Client: My target is an OmpR/PhoB-type domain-containing protein from Enterobacterales, and my binder is a nanobody.

The target sequence is: MDKTIFGYYIEPDVYFDINKRMLVNVDKNIRSHSYSPVTLRETMFHLLVYLLENAKGNIISNSDILLNVWDNYGLSSSNQRLWQVMNALKIKLNSVGVTEDFIMRVESKGYYVRENLVNILYTNKKSSFAGNHSDADQVIY

The starting design is: QLQLVESGGGLVQAGGSMRLSCAASRNFDILLIGWHRQAPGKQRELVAKIIGDYPSYADSVKGRFTISRDNTKNTVYLQMNSLKVEDTAVYYCAAKDLDDYETYWGQGTQVTVSS

The two are predicted to dock like this:
Amino acid sequence: MDKTIFGYYIEPDVYFDINKRMLVNVDKNIRSHSYSPVTLRETMFHLLVYLLENAKGNIISNSDILLNVWDNYGLSSSNQRLWQVMNALKIKLNSVGVTEDFIMRVESKGYYVRENLVNILYTNKKSSFAGNHSDADQVIY
Amino acid sequence: QLQLVESGGGLVQAGGSMRLSCAASRNFDILLIGWHRQAPGKQRELVAKIIGDYPSYADSVKGRFTISRDNTKNTVYLQMNSLKVEDTAVYYCAAKDLDDYETYWGQGTQVTVSS
Repeated sequence: MDKTIFGYYIEPDVYFDINKRMLVNVDKNIRSHSYSPVTLRETMFHLLVYLLENAKGNIISNSDILLNVWDNYGLSSSNQRLWQVMNALKIKLNSVGVTEDFIMRVESKGYYVRENLVNILYTNKKSSFAGNHSDADQVIY
Repeated sequence: QLQLVESGGGLVQAGGSMRLSCAASRNFDILLIGWHRQAPGKQRELVAKIIGDYPSYADSVKGRFTISRDNTKNTVYLQMNSLKVEDTAVYYCAAKDLDDYETYWGQGTQVTVSS
């Protein structure tokens, strides 16, 4: 495991910055128009990260989401809270240009993320002997 | 401050090939880099872009142009094959720094495709 994830690129043009907890539409920022960046609050941020790590091509149950996004953070959980935060997350994703069907509900089973829209952005491992590129943190081949 | 320097432009006959280079003045790894072009009397248009290992292309150049990067030289290349007269334009390198989200432009390089 010599690489770490620094963010995600969600097709067609959305960068998810893990360190800043922000969604940014980068195509609009190259053109003459831009979307406003969107900041995710703590639980919504954890929800998106959990989905991106575990729900690409896999259906993740409500109970798994509640355990890993609420219970493991010491928060009270319920399906109503999951529904509220999930809907708010979908609105924020759509507001920066992510398609409405990026996160899909599968009735009676849970949630699924369209894996073909997600590209993982890695840094190289920081090295104690030659790896003093911490201000950059990333080499992509 | 990020500086982008394009090179490789010039005159080429239709059907020919040419490679453009865009060298970045500092750390390349967190850049979304794209090539844009502007023909006389037309709006600037995106031709190709690359983030990490993920290139994308305008429909008009798919199959003819290839964008690539060399991390050891902090350089992005645009290989242009099967060139057409309508590919004649000033080609600009642009980069978005994913750390501060600022956009930087090169000065442009002329590509002229003669029939």

How does it sit on the target?

Consultant: Every structure and effect here comes from a computed model of the interface, with nothing measured. Numbering runs sequentially along each chain and follows no antibody scheme.

The nanobody lies mostly against the target's strands. In CDR3, Y101 rests on target Y15 and V24 and hydrogen bonds to D17, L98 meets target Y15, and the backbone of D99 hydrogen bonds to target K20. Binder K96, also in CDR3, and L32 in CDR1 both touch V26 in a target helix. In CDR2, K49 forms a salt bridge with target D13, I51 lies against target Y9 and L121, and Y54 meets target N119.

Client: What does Y101L do in CDR3?

Consultant: Predicted affinity falls, so the starting design remains the parent, the design that mutations are made on. Leucine is hydrophobic but lacks the ring that covers target Y15 and V24, and its side chain cannot hydrogen bond to D17. Those losses are a plausible cause, although the variant has no reliable pose to confirm them.

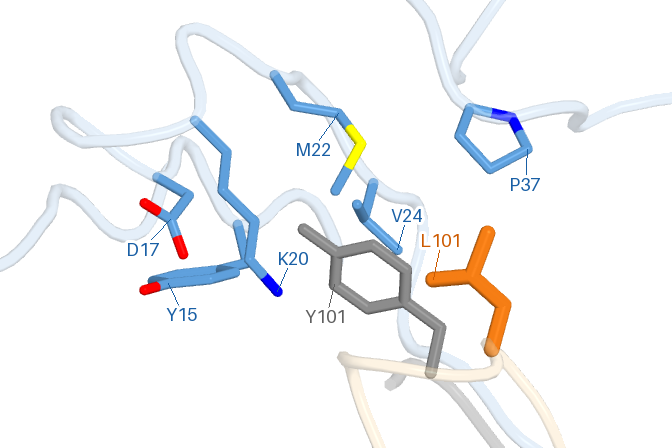
Y101L is shown near target Y15, D17, K20, M22, V24 and P37, with the old side chain gray, the new one orange and target residues blue. Here and below, any dashes link polar atoms that lie close in one sampled model; the text counts only contacts that most of the models share.

Client: And G52F, in CDR2?

Consultant: It is predicted to be severely damaging. The glycine only grazes target I140, and with phenylalanine the nanobody cannot be placed with confidence. There may be no room for a ring, or the loop may need a backbone shape that glycine adopts more easily.

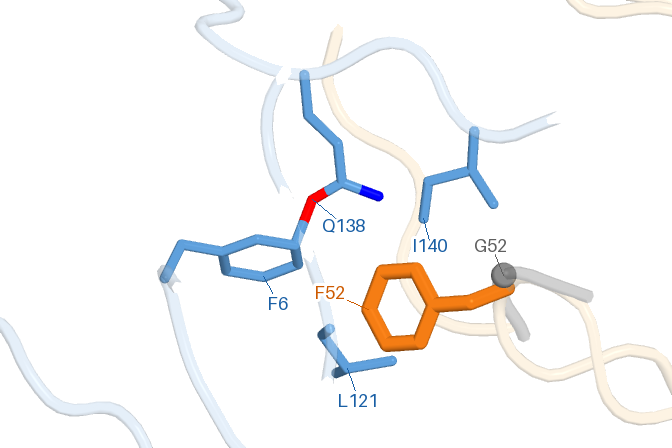
G52F is laid onto the parent's pose beside target F6, L121, Q138 and I140.

Client: How does I30V in the binder's CDR1 fare?

Consultant: It is predicted to be tolerated, with no real gain, and the parent stays. The isoleucine has no steady target contact, while the smaller valine touches target F6 in a shifted pose. Binder K49 also gains a hydrogen bond to the backbone of target P12. Extra contacts evidently need not improve a design.

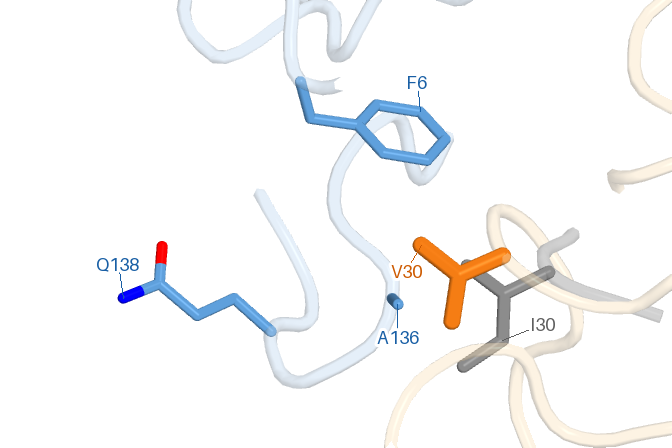
Binder I30V appears with target F6, A136 and Q138.

Client: What if I30V comes together with K96F in CDR3?

Consultant: Predicted affinity rises, and this variant becomes the parent. Where lysine touches only target V26, phenylalanine spreads across V24, V26 and N29. Binder V30 makes no steady contact. The pose shifts, bringing binder L32 against target Y9 and binder Y101 closer against target D17, and K49 again bonds to the target's P12 backbone.

Since I30V alone changes little, K96F is the likelier source of the gain. An uncharged, hydrophobic side chain probably suits the target's two valines better than lysine does.

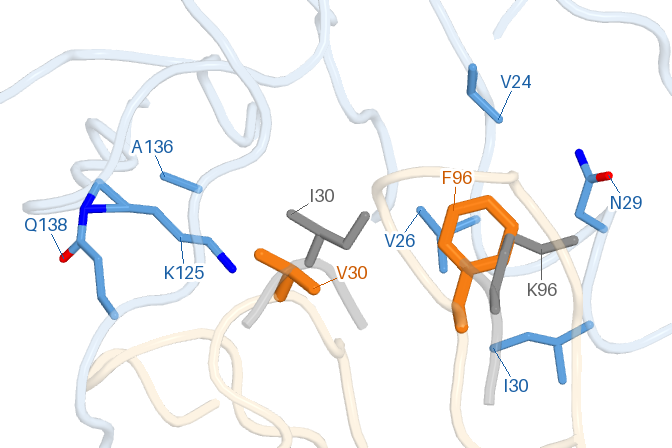
Binder K96F and I30V are shown with target V24, V26, N29, I30, K125, A136 and Q138.

Client: What happens with P55T in CDR2?

Consultant: Predicted affinity holds about level, and the mutation is not kept. Neither residue makes steady contact with the target. As the pose shifts, binder Y54 reaches target Y9 and E11 and binder T103 reaches target K28, while Y101 loses its packing against target D17. The rearrangement brings no net benefit.

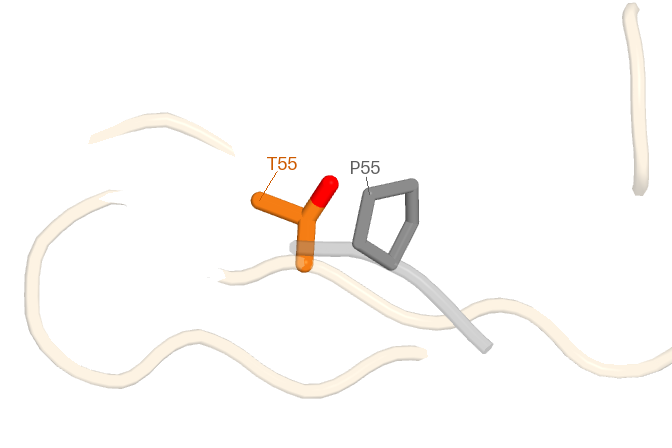
P55T is shown with no target residue near enough to draw.

Client: What about F96V in CDR3?

Consultant: Valine is predicted to be tolerated, though the parent keeps F96. It retains target V26 but gives up V24 and N29. The pose moves too, costing binder I51 its contact with target L121, and Y101 its packing on target D17 and K20. That so little changes in the outcome suggests that being hydrophobic and uncharged matters more at 96 than having a ring.

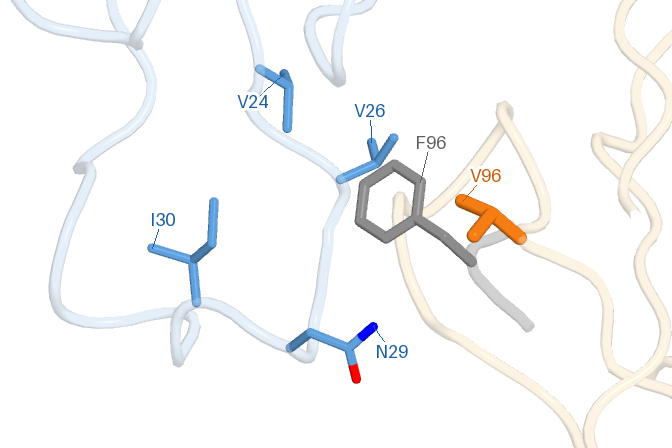
F96V is drawn beside target V24, V26, N29 and I30.

Client: How does Y54F in CDR2 compare?

Consultant: Predicted affinity is essentially unchanged, so tyrosine stays. Either ring lies against target N119, despite a shift in pose. The mutation removes only the hydroxyl, which seems to contribute little here.

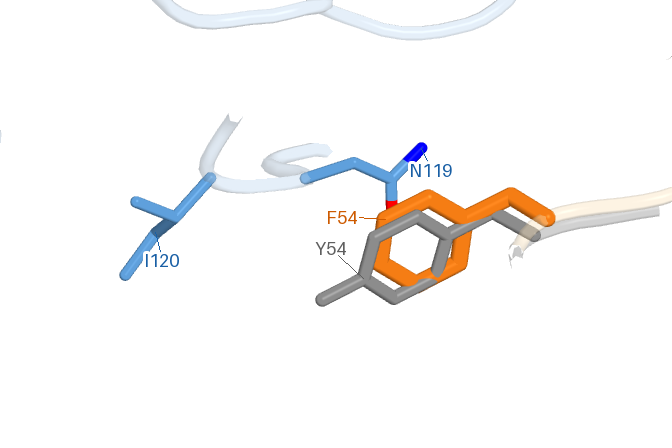
Y54F appears next to target N119 and I120.

Client: And two CDR3 mutations at once, F96K and Y101G?

Consultant: The pair is predicted to be highly damaging, and no dependable pose emerges. In the parent, F96 covers target V24, V26 and N29, while Y101 lies among target Y15, D17, K20, M22, V24 and P37 and hydrogen bonds to D17. This variant returns a charge to the first site and strips the side chain from the second. Both could hurt, and their shares cannot be separated.

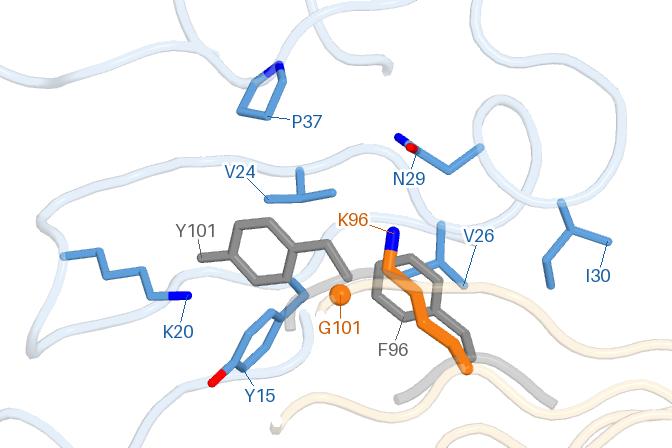
Y101G and F96K are laid onto the parent's pose with target Y15, K20, V24, V26, N29, I30 and P37.

Client: What does D100T do, in the same loop?

Consultant: It is predicted to be advantageous and is carried into the new parent. Neither aspartate nor threonine touches the target steadily, so the contacts do not explain the gain. Removing a negative charge from an acidic loop, or changing the shape that loop prefers, might help, but both ideas are conjecture.

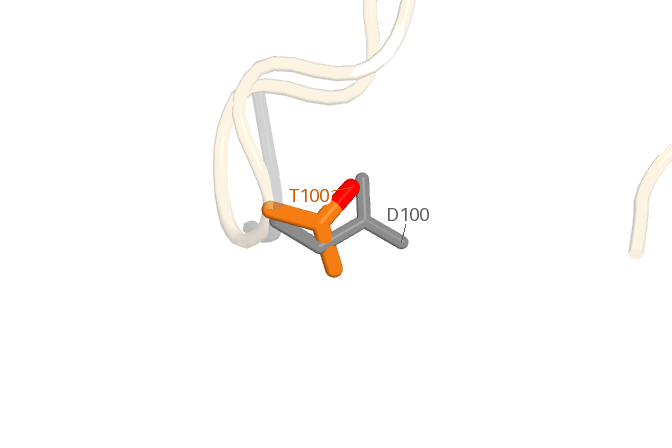
D100T is shown without target residues, as none lies close enough.

Client: How about Y101W?

Consultant: Predicted affinity falls, and the parent keeps tyrosine. Tryptophan still hydrogen bonds to target D17 and lies against D17, K20, M22 and V24. In a shifted pose, it adds contact with target P37 and a backbone hydrogen bond to Y35, but loses Y15. The larger ring system may fit this site less well even though it can donate a hydrogen bond.

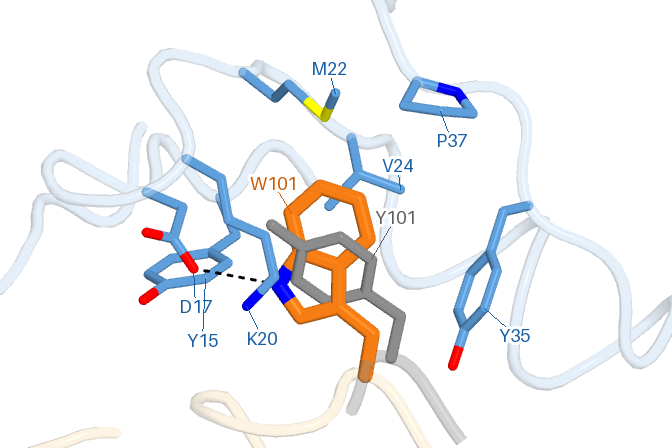
Y101W is shown among target Y15, D17, K20, M22, V24, Y35 and P37.

Client: What comes of D53S in CDR2 combined with Y101K?

Consultant: Predicted affinity falls steeply, and the variant has no trustworthy placement. Binder D53 has no steady contact in the parent, whereas Y101 is lodged against target Y15, D17, K20, M22 and V24. Lysine could in principle pair with D17, but a flexible, charged chain is a poor substitute for a flat ring. That makes Y101K the main suspect, without clearing D53S.

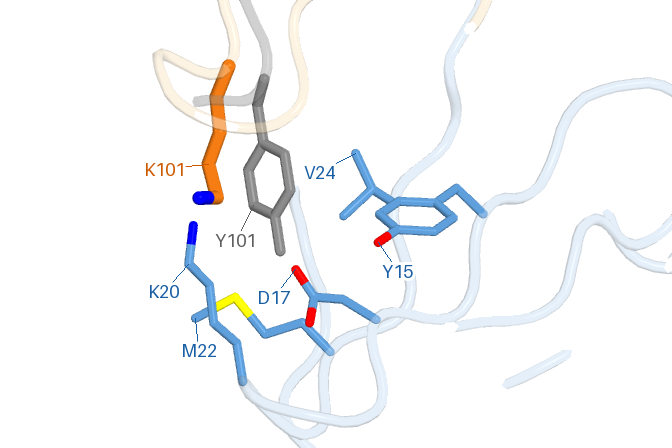
Y101K is laid onto the parent's pose near target Y15, D17, K20, M22 and V24.

Client: And D29T in CDR1 with Y101D?

Consultant: Together they are predicted to be strongly damaging. Aspartate at 101 holds none of the tyrosine's contacts, and the pose shifts. Binder T29 touches target Q138 where D29 has no steady partner, and L98 gains a backbone hydrogen bond to target K20, while L32 leaves target Y9. Repulsion between the new aspartate and target D17 is a reasonable guess, though neither mutation is seen alone.

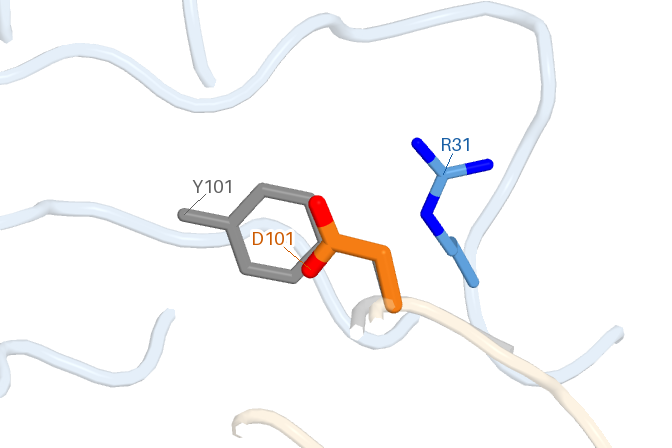
Y101D is shown with target R31, with the parent laid onto the variant's pose.

Client: What is the effect of D99F in CDR3?

Consultant: Predicted affinity rises, making this variant the parent. The backbone hydrogen bond to target K20 survives, as it needs no particular side chain, and the new ring meets target F6 and F129. Binder Y54 also gains a hydrogen bond to the backbone of target I120. The two target phenylalanines probably accommodate an aromatic neighbor better than a charged carboxylate.

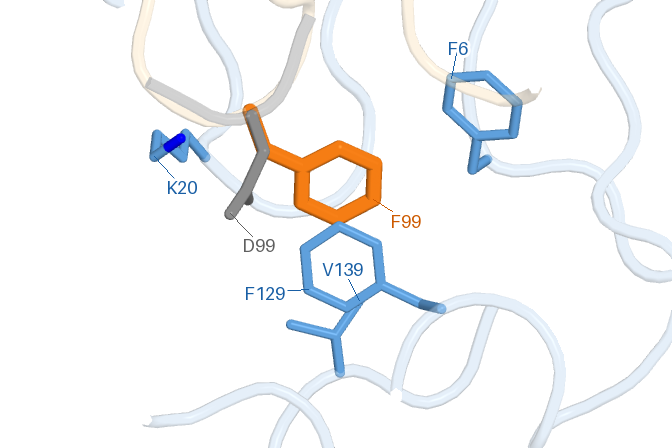
D99F appears with target F6, K20, F129 and V139.

Client: How does Y101I fare on this parent?

Consultant: There is a large fall in predicted affinity. Isoleucine keeps target M22 and V24 but loses Y15, K20, Y35 and all contact with D17, including the hydrogen bond. A new contact between binder V30 and target F6 does not compensate. As with leucine, hydrophobic character alone appears insufficient at 101.

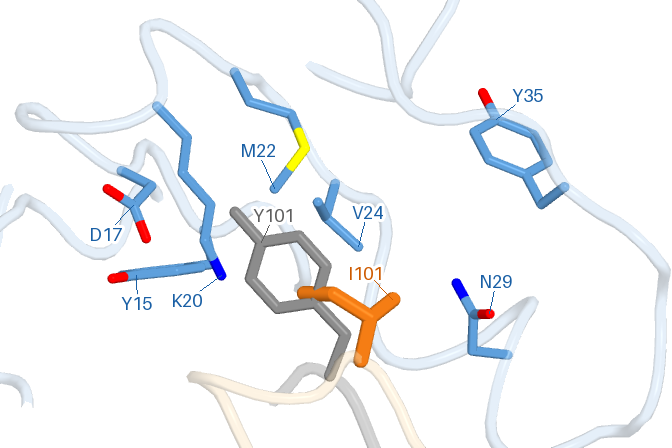
Y101I is drawn among target Y15, D17, K20, M22, V24, N29 and Y35.

Client: What about K49R in CDR2?

Consultant: Arginine is predicted to be tolerated, but is not carried forward. Like lysine, it forms a salt bridge with target D13 and hydrogen bonds to Y9 and the P12 backbone. Its packing against Y9 is absent, as is the bond from binder Y54 to target I120. Either positive side chain seems able to serve this polar site.

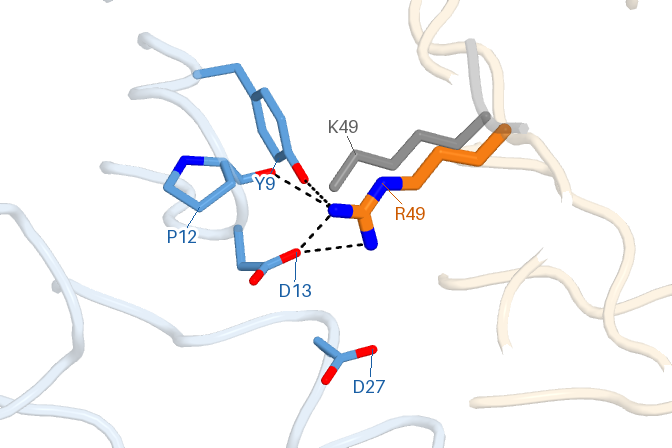
K49R is shown beside target Y9, P12, D13 and D27.

Client: What does Y54F do on the current parent?

Consultant: Predicted affinity again stays about the same, and Y54 remains. This time the mutation removes a hydrogen bond to the backbone of target I120, while the ring still rests on N119. That bond appears to be worth little, perhaps because water can satisfy the same groups.

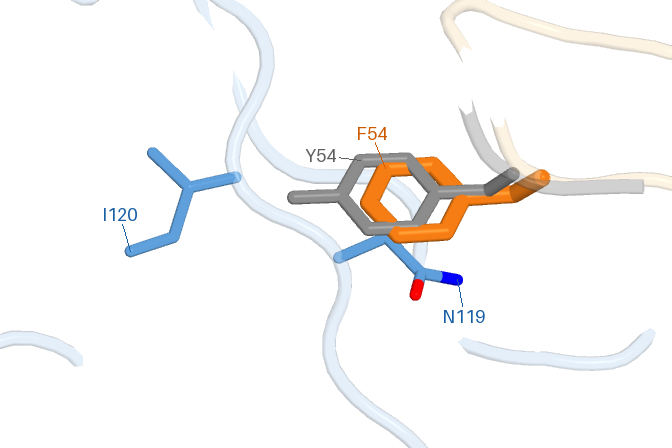
Y54F is drawn with target N119 and I120.

Client: And T103I, in CDR3?

Consultant: It is predicted to be neutral, so the parent stands. Threonine touches target I30, and isoleucine extends that contact to target N29 and H33. These added neighbors are polar, which may be why more hydrocarbon brings no clear benefit.

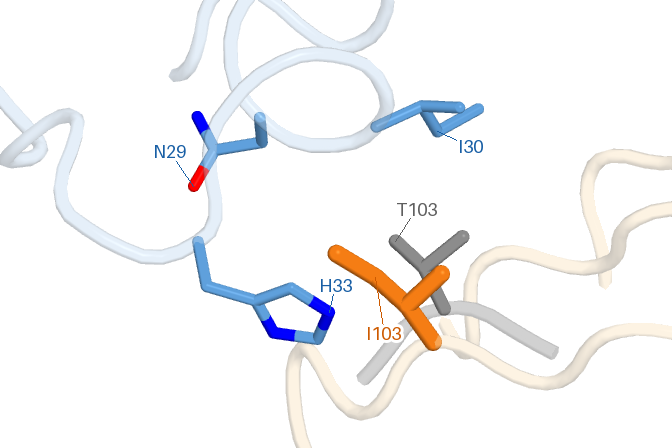
T103I appears alongside target N29, I30 and H33.

Client: Which design is best overall?

Consultant: The one carrying binder mutations I30V, K96F, D99F and D100T. Its predicted affinity is far above that of the starting design, and its interface is modelled with moderate confidence.

Its sequence is: QLQLVESGGGLVQAGGSMRLSCAASRNFDVLLIGWHRQAPGKQRELVAKIIGDYPSYADSVKGRFTISRDNTKNTVYLQMNSLKVEDTAVYYCAAFDLFTYETYWGQGTQVTVSS

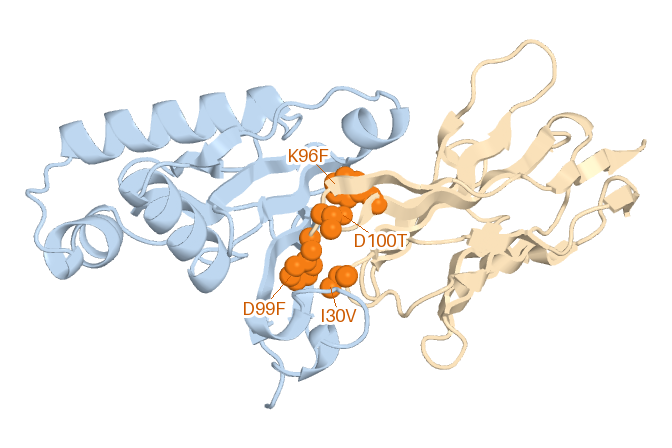
The whole final complex is shown with the target pale blue, the binder pale orange and the side chains that differ from the start as orange spheres.

Client: So what does this target want from a binder?

Consultant: The predictions favor an interface built around CDR3. Tyrosine is preferred at 101, where it combines a ring against target Y15, M22 and V24 with a hydrogen bond to D17. Position 96 favors a hydrophobic residue facing target V26, either phenylalanine or valine. Position 99 favors phenylalanine against target F6 and F129, and threonine does better than aspartate at 100 without a steady contact.

In CDR2, lysine or arginine at 49 pairs with target D13, and tyrosine or phenylalanine serves at 54. Binder L32, I51, L98 and framework W105 supply further hydrophobic contacts, though no variant tests them. Binder positions 30, 55 and 103 accept the substitutions seen here.

The predictions argue against lysine at 96, a bulky ring in place of G52, and giving up Y101, since every variant that replaces it does worse, even with tryptophan.